Designing a minibinder against a streptococcal putative aromatic acid exporter domain

The chemical problem at this site is that greasy and polar groups are interleaved along a mostly helical surface. Leucines and phenylalanines sit among arginines, lysines and amides, so a binder has to cover the former while leaving the latter a partner or access to water. The target is a putative aromatic acid exporter C-terminal domain-containing protein from Streptococcus, possibly just one domain of it. All structures and binding effects here are computed rather than measured, and may be mistaken.

Target sequence: MLIDLESEVESAIKLVYKEQHNQLFNLTNYQVHYFEMRRNQNNLLKQMTPKLEKLNLKSKESKLLGELFHETGHQLSEKNSGKSLIDQIEELLETYRSRELPKTREEFEQRALLYQLLHELERFIELKVDFYGYYFESE

Starting binder sequence: SKSDIVKKAKAKFDVFMDKNFKSPEEQFKIILKELEKAIEKGDKKKVKKAKKKLKKLLKKAEKITFKLLAILLILFEALIDDDED

Here is the predicted structure of the unmutated complex.
Amino acid sequence: MLIDLESEVESAIKLVYKEQHNQLFNLTNYQVHYFEMRRNQNNLLKQMTPKLEKLNLKSKESKLLGELFHETGHQLSEKNSGKSLIDQIEELLETYRSRELPKTREEFEQRALLYQLLHELERFIELKVDFYGYYFESE
Amino acid sequence: SKSDIVKKAKAKFDVFMDKNFKSPEEQFKIILKELEKAIEKGDKKKVKKAKKKLKKLLKKAEKITFKLLAILLILFEALIDDDED
Repeated sequence: MLIDLESEVESAIKLVYKEQHNQLFNLTNYQVHYFEMRRNQNNLLKQMTPKLEKLNLKSKESKLLGELFHETGHQLSEKNSGKSLIDQIEELLETYRSRELPKTREEFEQRALLYQLLHELERFIELKVDFYGYYFESE
Repeated sequence: SKSDIVKKAKAKFDVFMDKNFKSPEEQFKIILKELEKAIEKGDKKKVKKAKKKLKKLLKKAEKITFKLLAILLILFEALIDDDED
């Protein structure tokens, strides 16, 4: 009977220790992924800077891209947003895919820069959406 | 000029990135190690302290992203106004 009690106490201590370790592991995992998400976002922004310097597009496309970036900044800390922006970017990319081919080398190069920036911005937003989707979908 | 604005914003972006991101990553690794050791020892006070440090560091990482994005938005303002305004 004393041996059974000591075994039960030892098992209870191991369960408490295992639960504390699992809880802290889950918190550590969240924090690691959060930091990696922001690091990847920052690297994407760095990749955009030389493309932005070369961009001299007309007004309409540049304005749309600027508005997308502005709203992305507005939503940066929001946990349940971004999918509508991704849909808007995908619609804009499809619009470019259905247009006439560029008529000049300059037009081709400018469209390529804009296309690359849109993909990088989409990836930027996806990093946040994917992070919060993973950690908050368990409802 | 608007070209000057773009060049200044990119330079500010690069300086800010170089100064502010490398040190937080090193601090992050240190805090994770402190947290792992505190868990192994069952030291609840040190666990709580390490979690608080980690929370502050993640807020700093978020603020860095906000600042980088704000600098990029200055670039976009220059681009929008540069073409046929």

The 85-residue binder lays two helices against the target. Each trial mutates the best design so far and is compared with it.

Trial 1, E62->P + F66->L, gives a poorer predicted binder. In the binder's second helix, E62 forms a salt bridge with target R38 and a hydrogen bond to target S77, while F66 rests on target L76. The variant has no reliable placement. Proline may disturb the helix and leucine offers less surface, but their effects cannot be separated.

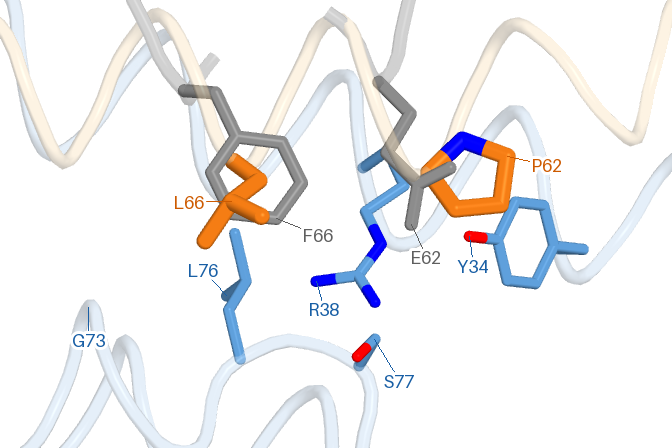
E62->P + F66->L near target R38, L76 and S77, with old side chains gray, new ones orange and target residues blue. Here and below, any dashes link polar atoms that lie close in one sampled model; only those that persist from model to model count as bonds in the text.

In trial 2, I39->F + L72->Y is a poorer predicted binder. I39, in the first helix, touches target L24, and L72, in the second, lies against target L45, M48 and L52. How the variant docks is uncertain. Either ring could crowd these hydrophobic contacts, and tyrosine also brings a hydroxyl to satisfy.

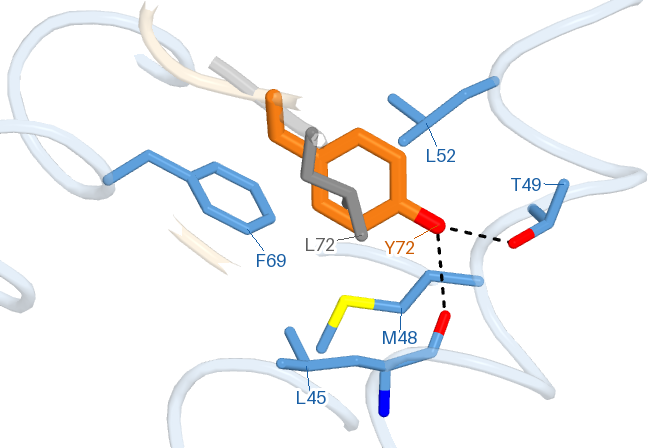
L72->Y beside target L45, M48 and L52.

Trial 3, E62->K, yields a better predicted binder and is carried forward. The salt bridge to target R38 disappears, but lysine keeps a hydrogen bond to target S77 and now packs against it too. Its longer chain may suit that loop, although the contacts do not fully explain why giving up a charge pair helps.

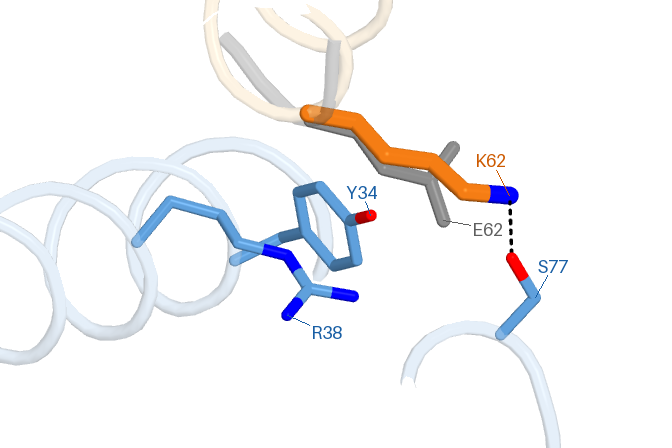
E62->K with target Y34, R38 and S77.

Trial 4 brings L58->I + L75->E, a much poorer predicted binder. In the second helix, L58 sits against target Q31, Y34 and F35, and L75 against target L52. No convincing complex emerges. Isoleucine's branching near the backbone might fit badly, or glutamate's charge might be costly beside a leucine.

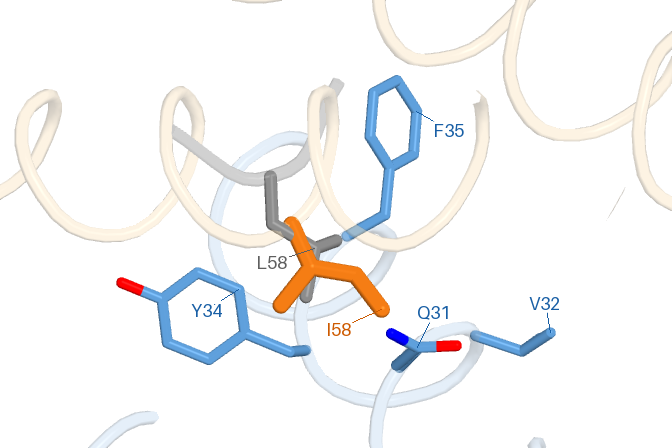
L58->I, laid onto the earlier pose, with target Q31, Y34 and F35.

With I64->N + I80->V in trial 5, the design is a much poorer predicted binder. These second-helix isoleucines only graze target N42 and L57, respectively, and the variant's position is unresolved. Such marginal contacts do not explain so large a drop; the binder's own packing may be involved.

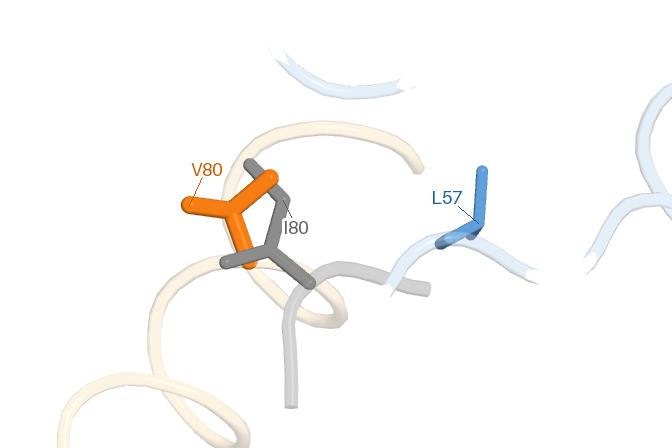
I80->V near target L57.

Trial 6, T65->Q, produces a much poorer predicted binder. Midway along the second helix, T65 hydrogen-bonds to target N42 while nestling against target R38, L76 and F124. Threonine supplies a hydroxyl and a methyl close to the backbone. Glutamine, which leaves the docking in doubt, is probably too long to do both jobs.

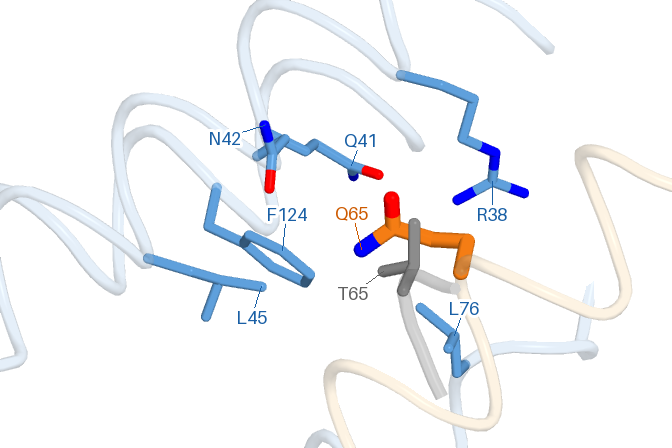
T65->Q among target R38, N42, L76 and F124.

In trial 7, A61->S is a much poorer predicted binder. One turn before T65, the binder's alanine tucks against target F35 and R38. There is no dependable model with serine, but its hydroxyl may be hard to bury there, and serine is also less favorable in a helix.

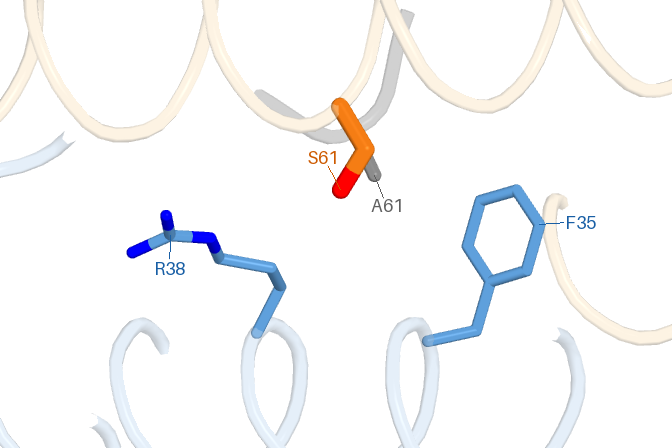
A61->S next to target F35 and R38.

Trial 8, T65->E, makes a poorer predicted binder, and threonine stays. Glutamate might in principle pair with target R38, but no trustworthy arrangement appears. Like glutamine, it replaces a compact group with a long one, which suggests that the space between target N42, L76 and F124 is tight.

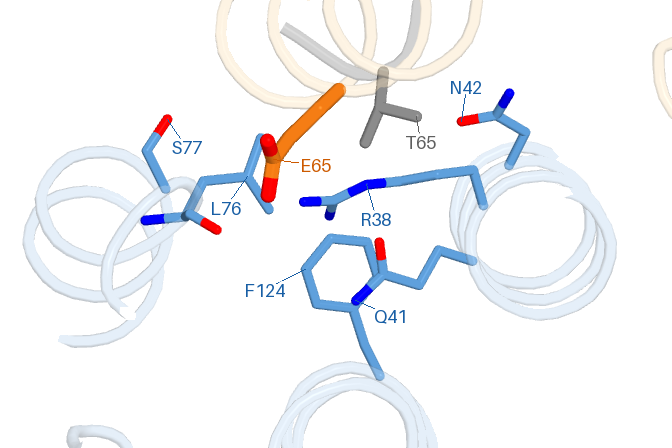
T65->E, laid onto the earlier pose, with target R38, N42, L76 and F124.

F13->D, in trial 9, is a much poorer predicted binder. From the first helix, the phenylalanine covers target L45, K46 and T49. The aspartate variant cannot be placed with confidence. A possible attraction to the target's lysine seems a poor exchange for a broad nonpolar face.

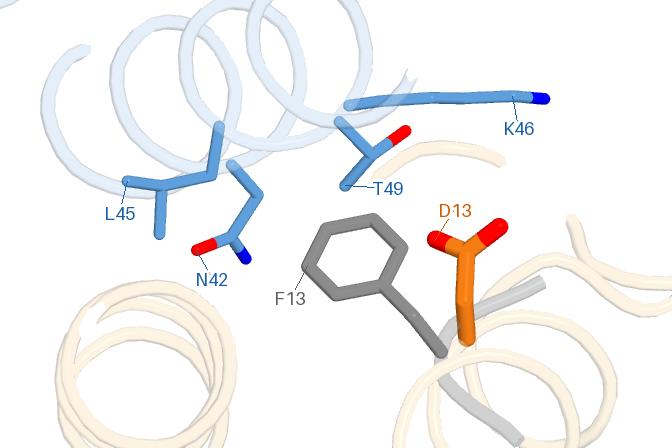
F13->D, laid onto the earlier pose, with target L45, K46 and T49.

Trial 10, E25->Q + K62->M, gives a much poorer predicted binder. E25, in the first helix, makes a salt bridge with target R39, and K62 hydrogen-bonds to target S77. Glutamine lacks the charge and methionine the donor group. The variant's docking is undetermined, and either loss could be responsible.

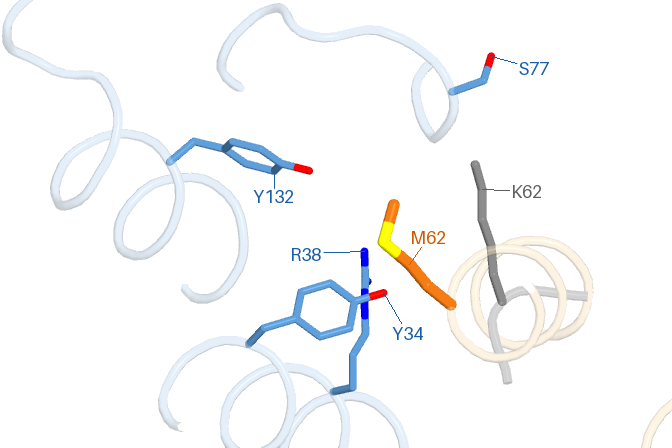
K62->M near target Y34, R38 and S77.

In trial 11, K10->N leaves a much poorer predicted binder. This first-helix lysine lies along target T49 and P50, a reminder that lysine can pack as well as carry charge. Asparagine yields no clear binding mode, perhaps because it is too short or weakens the helix.

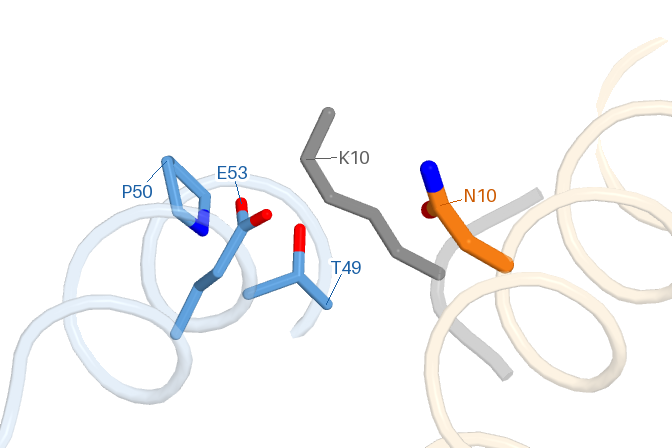
K10->N, laid onto the earlier pose, with target T49, P50 and E53.

Trial 12, L32->A + L72->Q, is a much poorer predicted binder. The binder's L32 only brushes target V32, while its L72 leans on target L45. No firm placement is found. Alanine may leave a gap within the binder, or glutamine may be too polar for its hydrophobic surroundings.

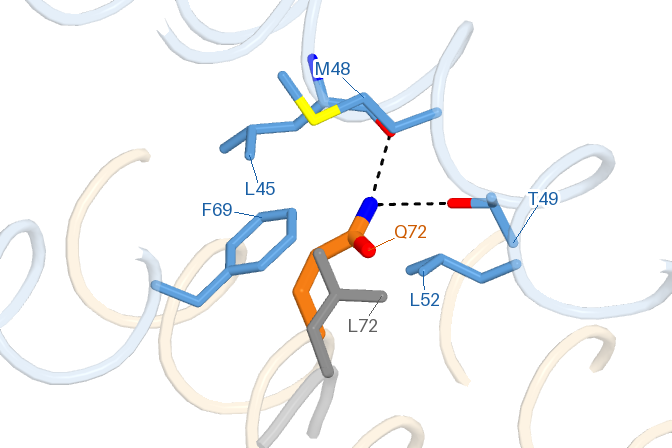
L72->Q beside target L45, M48 and L52.

For trial 13, K55->L results in a much poorer predicted binder. The lysine, in the second helix, makes only glancing contact with target Q31, and the leucine variant has no credible docking. The contacts offer no explanation for this result.

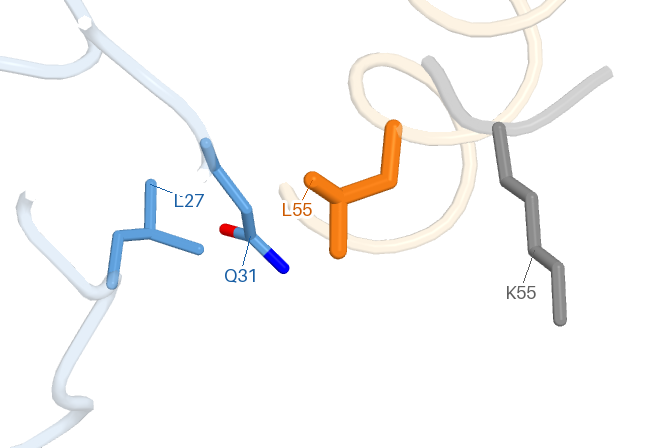
K55->L near target L27 and Q31.

Trial 14, F76->P, gives a much poorer predicted binder. Late in the second helix, F76 fits among target L52, L65, G66 and F69, where the glycine leaves room for a ring. Proline removes that bulk and a backbone hydrogen-bond donor, and either could explain why the variant finds no secure position.

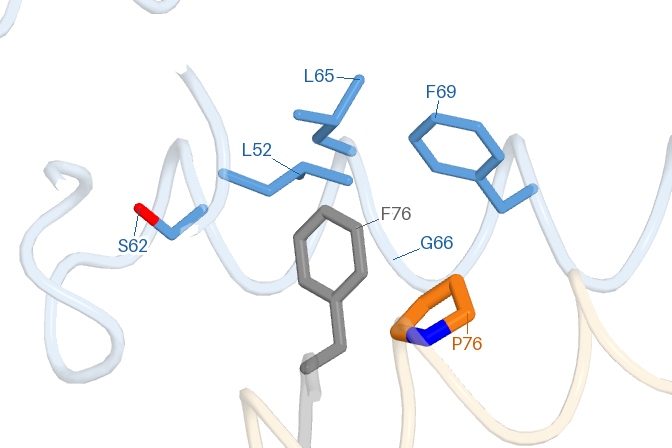
F76->P among target L52, L65, G66 and F69.

In trial 15, M17->F is a much better predicted binder and becomes the best design so far. The first-helix methionine touches target N42 and N43; phenylalanine keeps N42 and reaches K46. Nearby, binder D14 gains a salt bridge with target K46, and binder K10 trades target P50 for E53, though binder F21 leaves target F35. A rigid ring against the lysine's hydrocarbon chain may help seat this helix.

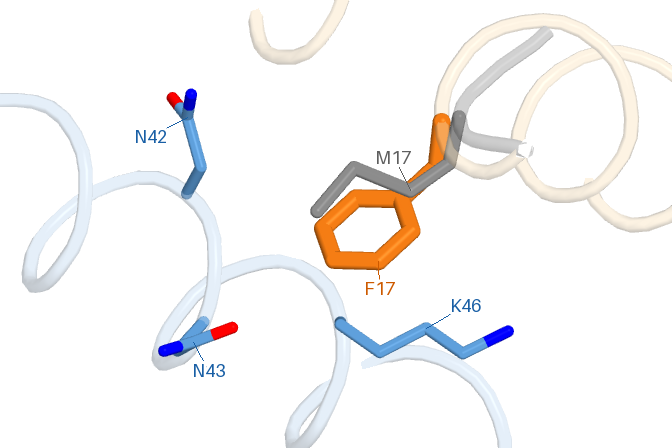
M17->F with target N42, N43 and K46.

Trial 16, F17->N + E40->N, produces a much poorer predicted binder. N17 hydrogen-bonds to target K46, but the ring's packing is gone, as is binder D14's salt bridge, and binder E25 now lies near the like-charged target E36. Position 40 merely shifts a faint contact from target Q20 to H21. Losing the ring is the likelier cause, although the pair does not isolate it.

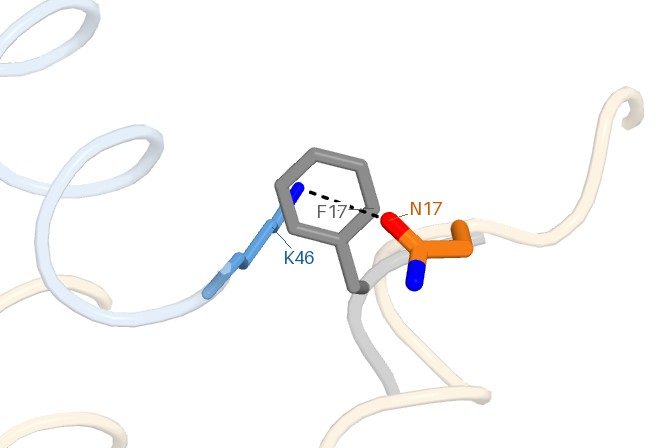
F17->N beside target K46, with the old binder laid onto the new pose.

Trial 17, L58->N + L73->V, is a better predicted binder, and both mutations are kept. L58 packs against target Y30, Q31, Y34 and F35. Asparagine still touches Y34 and F35, and adds hydrogen bonds to the Q31 side chain and the backbone of Q31 and F35. Further along the second helix, valine retains leucine's contacts with target F69 and H70. Elsewhere, binder F28 swaps target Q31 for E36, and binder K2 approaches the like-charged target K58. The well-partnered amide plausibly helps, but neither mutation is tested alone.

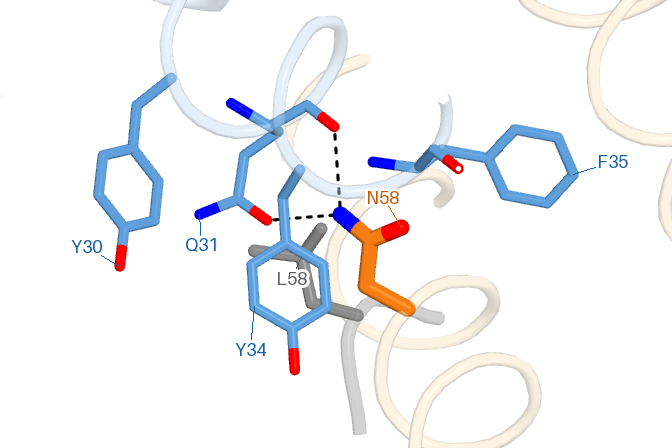
L58->N with target Q31, Y34 and F35.

In trial 18, K8->A + P24->A is about as good a predicted binder as its parent, and is not adopted. In the first helix, position 8 has no lasting target contact either way, and alanine at 24 touches target F35 as proline does. Binder E25 loses its salt bridge with target R39 while binder F21 gains contact with target R39 and N42, changes that may offset each other.

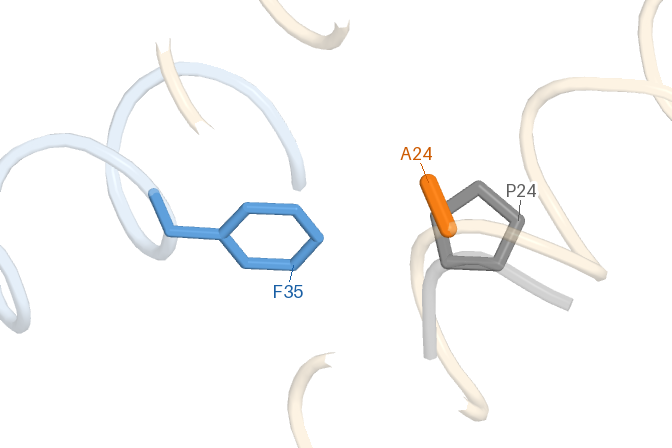
P24->A against target F35.

The best design overall comes from trial 17 and carries M17->F + L58->N + E62->K + L73->V. It is a much better predicted binder than the start, with a confidently modelled interface, although K62 no longer shows a steady target contact.

Final binder sequence: SKSDIVKKAKAKFDVFFDKNFKSPEEQFKIILKELEKAIEKGDKKKVKKAKKKLKKLNKKAKKITFKLLAILVILFEALIDDDED

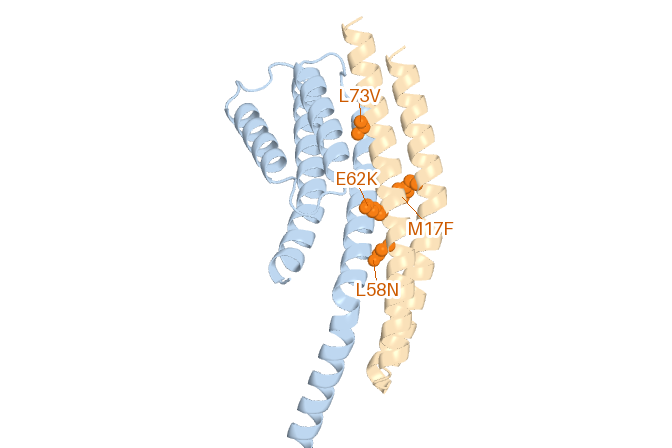
The final complex, with the target pale blue, the binder pale orange and side chains that differ from the start as orange spheres.

For this target, the predictions favor aromatic rings at binder positions 13 and 17, over target N42, L45, K46 and T49, and at 76, in the hollow by target G66. They favor compact residues against target F35, R38 and N42, with alanine at binder 61 and threonine at 65, and lysine at binder 10, 55 and 62. On evidence from paired mutations, they also favor an amide at binder 58 beside target Q31 and aliphatic side chains at 72 and 73. Binder D14 and E25 supply modelled salt bridges to target K46 and R39. The changes to avoid are proline within the second helix, long polar side chains at 65, a hydroxyl at 61, and small polar groups in place of the rings.